Our target is a bacterial EthD domain-containing protein: MIHQFILAAPKPGMTAQEFQDYWVDVHAVKYAAKIPQIRKYLVDTRVETGADFGTPALPHQGIAEIWLADGEEQLASLQTEEFLQGARLDEPNWAAFWQTIVVDTTAYEVIPGPALAKGQDWVKLTVLMKRRPGLGLEEYRKRTLGGYASVVGATPGLRRYLHAHTVDGAYVFGEAGFDSVEQLWFDDVEALKEALRSPYFTGQVAAARDEVADPKYVFSLAVKENWIIGPEAR

Our starting binder is a nanobody: QVQLVETGGGLVQPGGSLRLSCTASGFISNINYITWYRQAPGKQRELVAVISISYDTTNYTDSVRGRFTISRDNTKNMVYLQMNSLKPEDTAVYYCNVYWNYSWGQGTQVTVSS

Residues are numbered sequentially along each chain, not by an antibody scheme. Every structure and every verdict on binding here comes from computation rather than experiment.

Let's walk around the site. The binder's CDR2 lies between the target's Gly71 to Gln79 helix and a patch formed by Asp104, Val167, Val172 and Phe173. CDR1 reaches the same helix and target Val102, while CDR3 meets target Phe83, Arg88 and Phe97. We compare each variant with the baseline, meaning the best design so far.

We begin in CDR2. When introduced into this binder, Ser54Phe greatly improves predicted binding. The serine hydrogen-bonds to target Asp104. Phenylalanine gives up that bond but still rests against Asp104 and extends to target Gly169 and Ala170, while binder Tyr55 takes over bonding to the aspartate. The ring probably helps by covering more surface without leaving that charge unpartnered. We keep it.

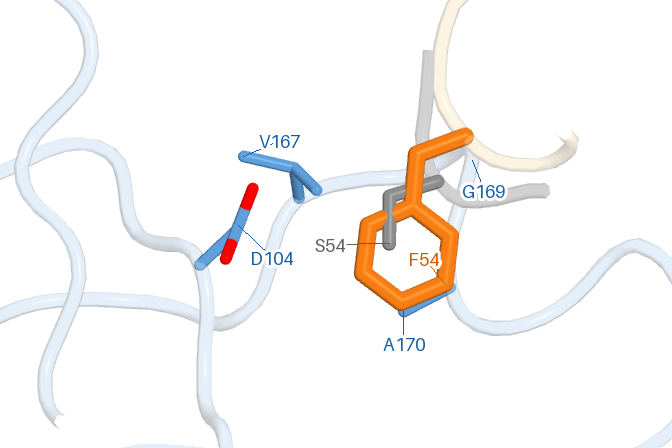
Ser54Phe, with the old side chain gray, the new one orange, and target Asp104, Val167, Gly169 and Ala170 blue. Throughout, dashed lines are the polar contacts of just the one model drawn; the text follows the consensus of the predictions, so the two can differ.

If Tyr33His goes ahead in CDR1, we expect the baseline to be outperformed. Either ring leans on target Leu78, and nearby binder Ile34 gains contact with target Phe173. A smaller ring may let the loop settle more comfortably. The histidine joins the baseline.

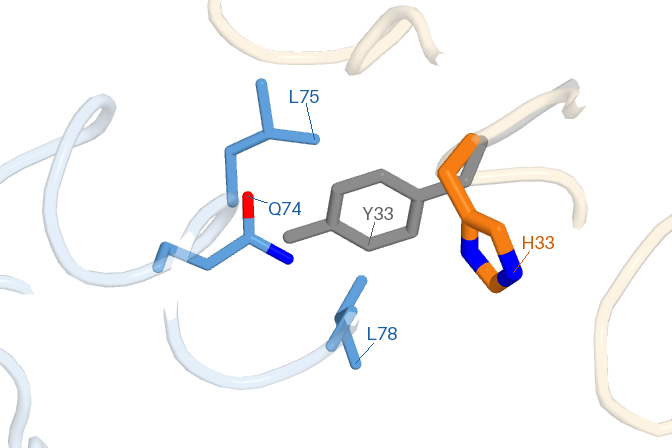
Tyr33His beside target Gln74, Leu75 and Leu78.

Computed for His33Ser, Tyr99Ile and Asn101Arg together: tighter binding. Ser33 only grazes target Leu78. In CDR3, Ile99 keeps the tyrosine's hydrophobic contacts with target Leu78 and Phe83 and its backbone hydrogen bond to Arg88, but no longer packs against Leu84 or Arg88. Binder Arg101 adds a backbone bond to target Arg88 where asparagine had no lasting contact, and binder Asn30 gains a bond to the backbone of target Val102. We cannot apportion the credit, and all three mutations carry forward.

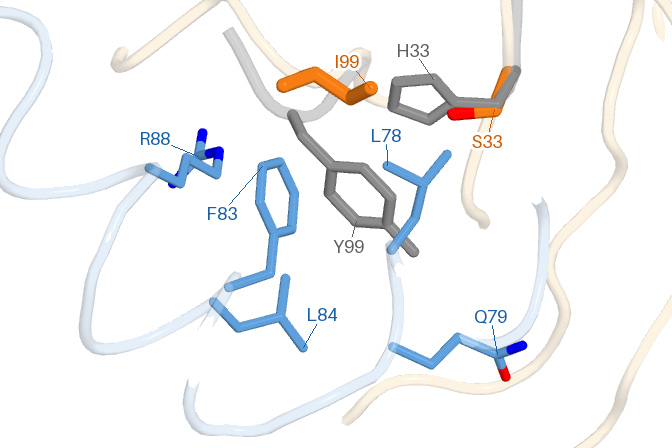
Tyr99Ile and His33Ser with target Leu78, Phe83, Leu84 and Arg88.

Now Tyr102Asp: likely a poorer binder than the baseline, by prediction. The tyrosine lies against target Arg88, Pro92 and Phe97 and hydrogen-bonds to the Arg88 backbone. You might hope for a salt bridge from aspartate, but it hardly reaches the arginine, and binder Ile99 and Asn30 lose their hydrogen bonds too. This patch seems to prefer a broad ring to a short, charged group.

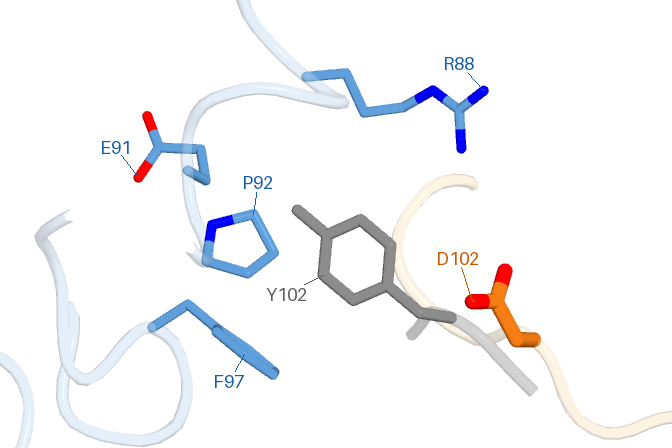
Tyr102Asp facing target Arg88, Glu91, Pro92 and Phe97.

Modeling suggests that with Ser33Tyr, Ser52Thr and Tyr55Phe, the binder loses a great deal of affinity. In the baseline, binder Ser52 hydrogen-bonds to target Gln74, and binder Tyr55 to target Asp104. Phenylalanine lacks the tyrosine's hydroxyl, and the other mutations add bulk near the helix. But the variant cannot be placed reliably on the target, so we have no new contacts to identify the cause.

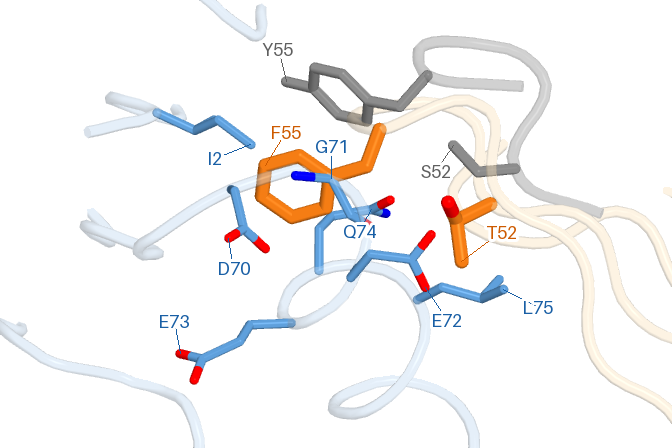
Tyr55Phe and Ser52Thr laid onto the baseline's pose, near target Ile2, Gly71, Gln74 and Leu75.

If we make Arg101Trp, the binder is predicted to hold on far less strongly. The backbone bond to target Arg88 survives, so the local contacts don't explain this. Elsewhere, binder Trp100 gains target Phe83, but binder Asn30 loses its bond to target Val102, and binder Ile34 leaves target Phe173. The effect may be indirect, and the arginine stays.

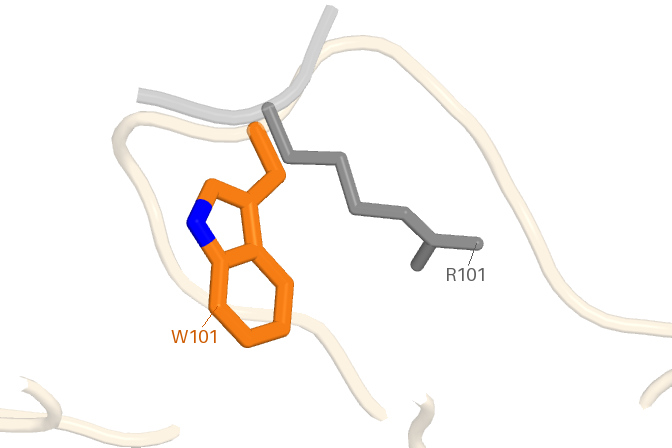
Arg101Trp, with no target residue close enough to be drawn.

Introduced into CDR2, Thr58Val has essentially no effect on predicted binding. These similarly shaped side chains both just brush target Leu75, so trading a hydroxyl for a methyl apparently matters little, even though binder Ile34 loses contact with target Phe173. The baseline stands.

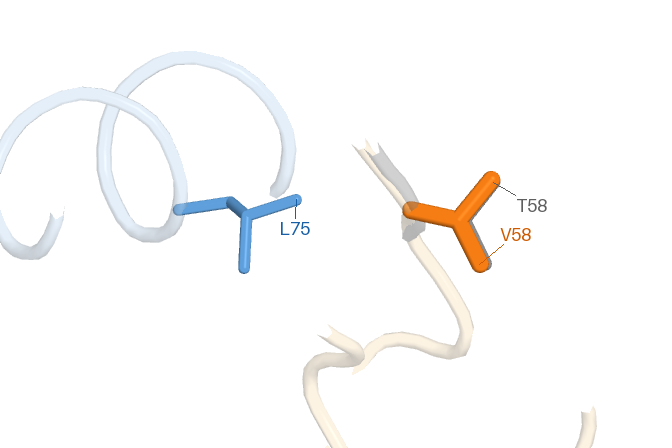
Thr58Val next to target Leu75.

If Ile53Leu goes ahead, the baseline is expected to remain much the better binder. Isoleucine contacts target Val172 and Phe173, whereas leucine retains only Phe173. In CDR1, Ile34 also loses that phenylalanine, and Asn30 its bond to target Val102. Since these side chains are isomers, shape probably matters here beyond simple hydrophobicity.

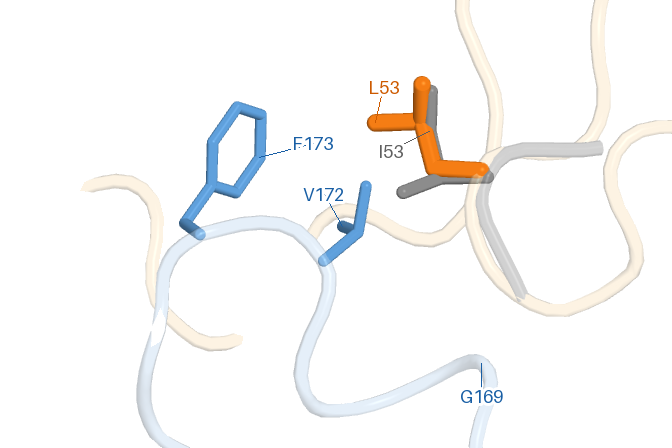
Ile53Leu with target Gly169, Val172 and Phe173.

For Phe54Ile, Thr57Asp and Asn59Gly, the computed result is much weaker binding. Ile54 keeps target Gly169 but lets go of Asp104, Val167 and Ala170. Asp57 keeps target Leu75 but loses the threonine's bond to the Gly71 backbone and its contact with Glu72, whose charge may repel it. Gly59 has no side chain to bond with target Gln79. New contacts from binder Leu47 and Tyr102 apparently cannot compensate, though no single mutation can take the blame.

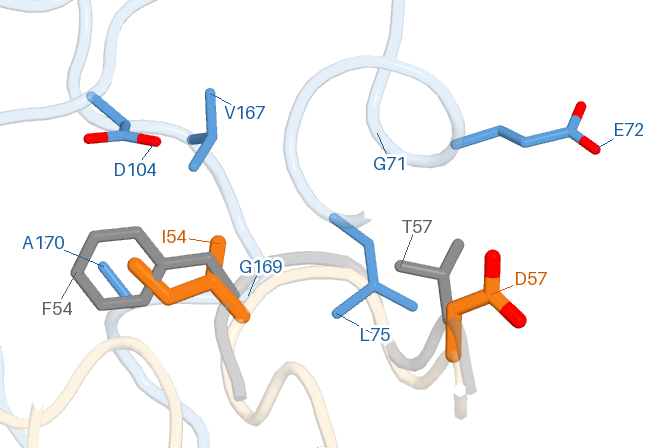
Phe54Ile and Thr57Asp among target Gly71, Glu72, Leu75, Asp104 and Gly169.

Next, Asn30Glu in CDR1: a far poorer predicted binder than the baseline. The asparagine hydrogen-bonds to the target backbone at Thr100 and Val102, while glutamate merely skims Val102. An amide can both donate and accept hydrogen bonds, so it plausibly suits this backbone better than a longer, charged side chain that only accepts them.

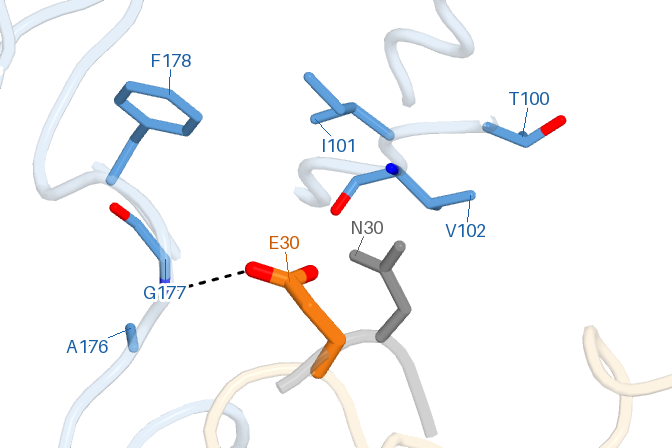
Asn30Glu near target Thr100, Ile101, Val102 and Gly177.

Modeling suggests that upon Asn32Val, the binder gains affinity. The asparagine makes only glancing contact with target Gln4 and Gln74. Valine instead sits against target Val102, and this hydrophobic pairing seems to outweigh the loss of binder Asn30's bond to that residue's backbone. This is our new baseline.

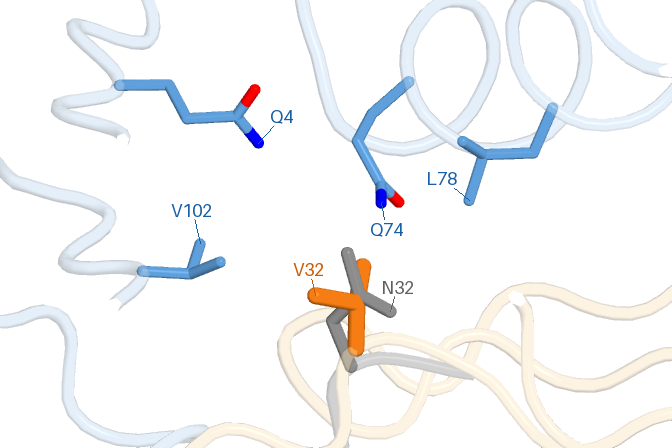
Asn32Val with target Gln4, Gln74, Leu78 and Val102.

If we apply Ser29Arg, Ile53Val and Tyr102Pro, the binder is expected to bind much less strongly. Arg29 reaches target Ile101, where serine only grazed Gly177, and Val53 still meets target Phe173. Proline, however, forfeits the tyrosine's contacts with target Arg88, Pro92 and Phe97, and binder Asn30 loses its bond to target Thr100. That echoes Tyr102Asp, although the other mutations may contribute.

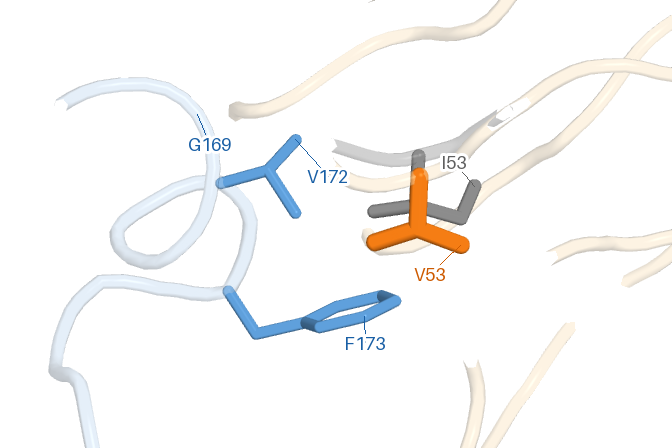
Ile53Val beside target Gly169, Val172 and Phe173.

Introduced on its own, Tyr55Ala severely impairs predicted binding. The tyrosine touches target Ile2, Gly71, Gln74, Asp104 and Val167 and hydrogen-bonds to Asp104. Alanine scarcely reaches Gly71. Its neighbors shift too, with binder Ile53 leaving target Phe173 and binder Phe54 leaving target Asp104. The tyrosine appears both to fill this pocket and to position the loop.

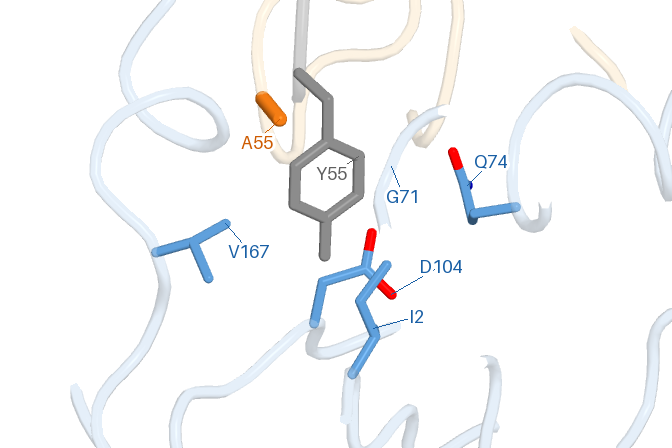
Tyr55Ala among target Ile2, Gly71, Gln74, Asp104 and Val167.

If Asn30Ala goes ahead, the baseline remains the better predicted binder. Alanine stays near target Thr100, but its methyl cannot make the asparagine's hydrogen bond to that backbone. With no other contacts changing, the missing bond is the likely cost.

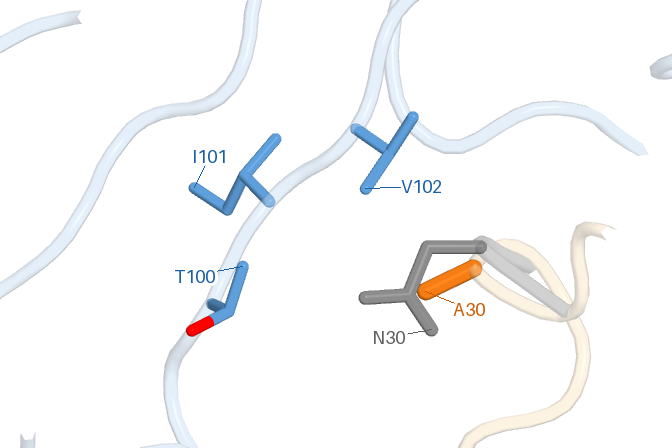
Asn30Ala beside target Thr100, Ile101 and Val102.

Computed for Ser33Lys, Tyr55Ile and Tyr102Met: far weaker binding. This variant removes the tyrosines that bond to target Asp104 and Arg88, and puts a long, charged side chain where serine sat near hydrophobic target Leu78. No dependable binding pose emerges, so we can only suspect the lost rings from the earlier single mutations.

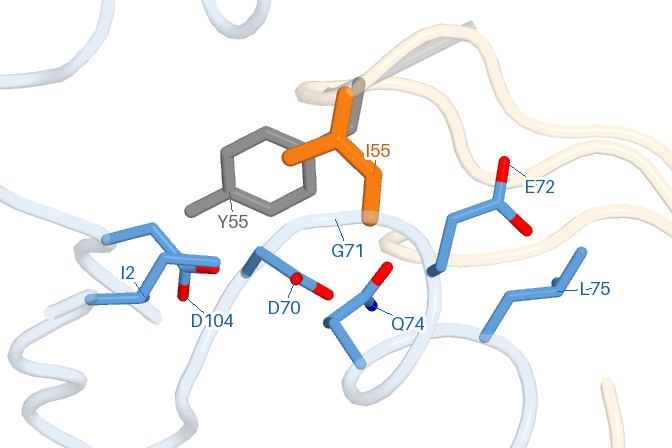
Tyr55Ile laid onto the baseline's pose, near target Ile2, Gly71, Gln74 and Asp104.

Now Phe54Asn: predicted to bind about on par with the baseline. Here phenylalanine rests on target Asp104 and Ala170. Asparagine hydrogen-bonds to Asp104 and contacts target Val167, Gly169 and Ala170, while binder Ile31 loses target Phe173. So an aromatic ring seems optional, provided the side chain spans from Asp104 to Ala170. We keep the phenylalanine.

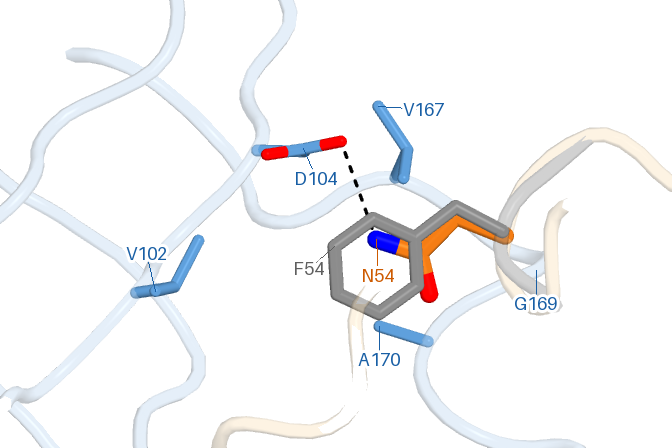
Phe54Asn with target Asp104, Val167, Gly169 and Ala170.

The best design overall carries Asn32Val, Tyr33Ser, Ser54Phe, Tyr99Ile and Asn101Arg. Its interface is confidently modeled, and it is predicted to bind far better than our starting nanobody.

Here is its sequence: QVQLVETGGGLVQPGGSLRLSCTASGFISNIVSITWYRQAPGKQRELVAVISIFYDTTNYTDSVRGRFTISRDNTKNMVYLQMNSLKPEDTAVYYCNVIWRYSWGQGTQVTVSS

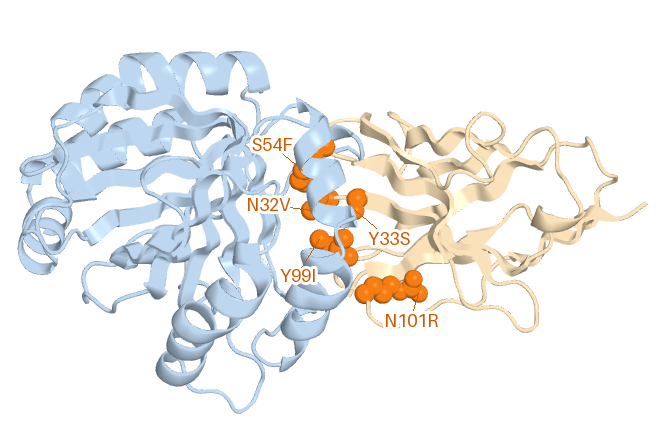
The final complex, with the target pale blue, the binder pale orange, and side chains that differ from the start as orange spheres.

So what does this target want? Single mutations show that the predictions favor tyrosine at binder position 55, filling the pocket by target Asp104, and tyrosine at 102, lying against target Arg88, Pro92 and Phe97. They favor asparagine at 30 to bond with the target backbone, valine at 32 against target Val102, and isoleucine at 53 beside target Phe173. At 54, either phenylalanine or asparagine provides the reach toward target Ala170.

The predictions also lean toward something smaller than tyrosine at binder position 33, along with isoleucine at 99 and arginine at 101, although Ser33, Ile99 and Arg101 arrive only as a group. Binder Ser52, Thr57 and Asn59 supply hydrogen bonds along the target helix and look worth keeping, though none is tested alone. Position 58 tolerates valine.

What the predictions discourage is stripping the rings from binder positions 55 and 102, removing the amide at 30, placing tryptophan at 101, or assuming that leucine can stand in for isoleucine at 53.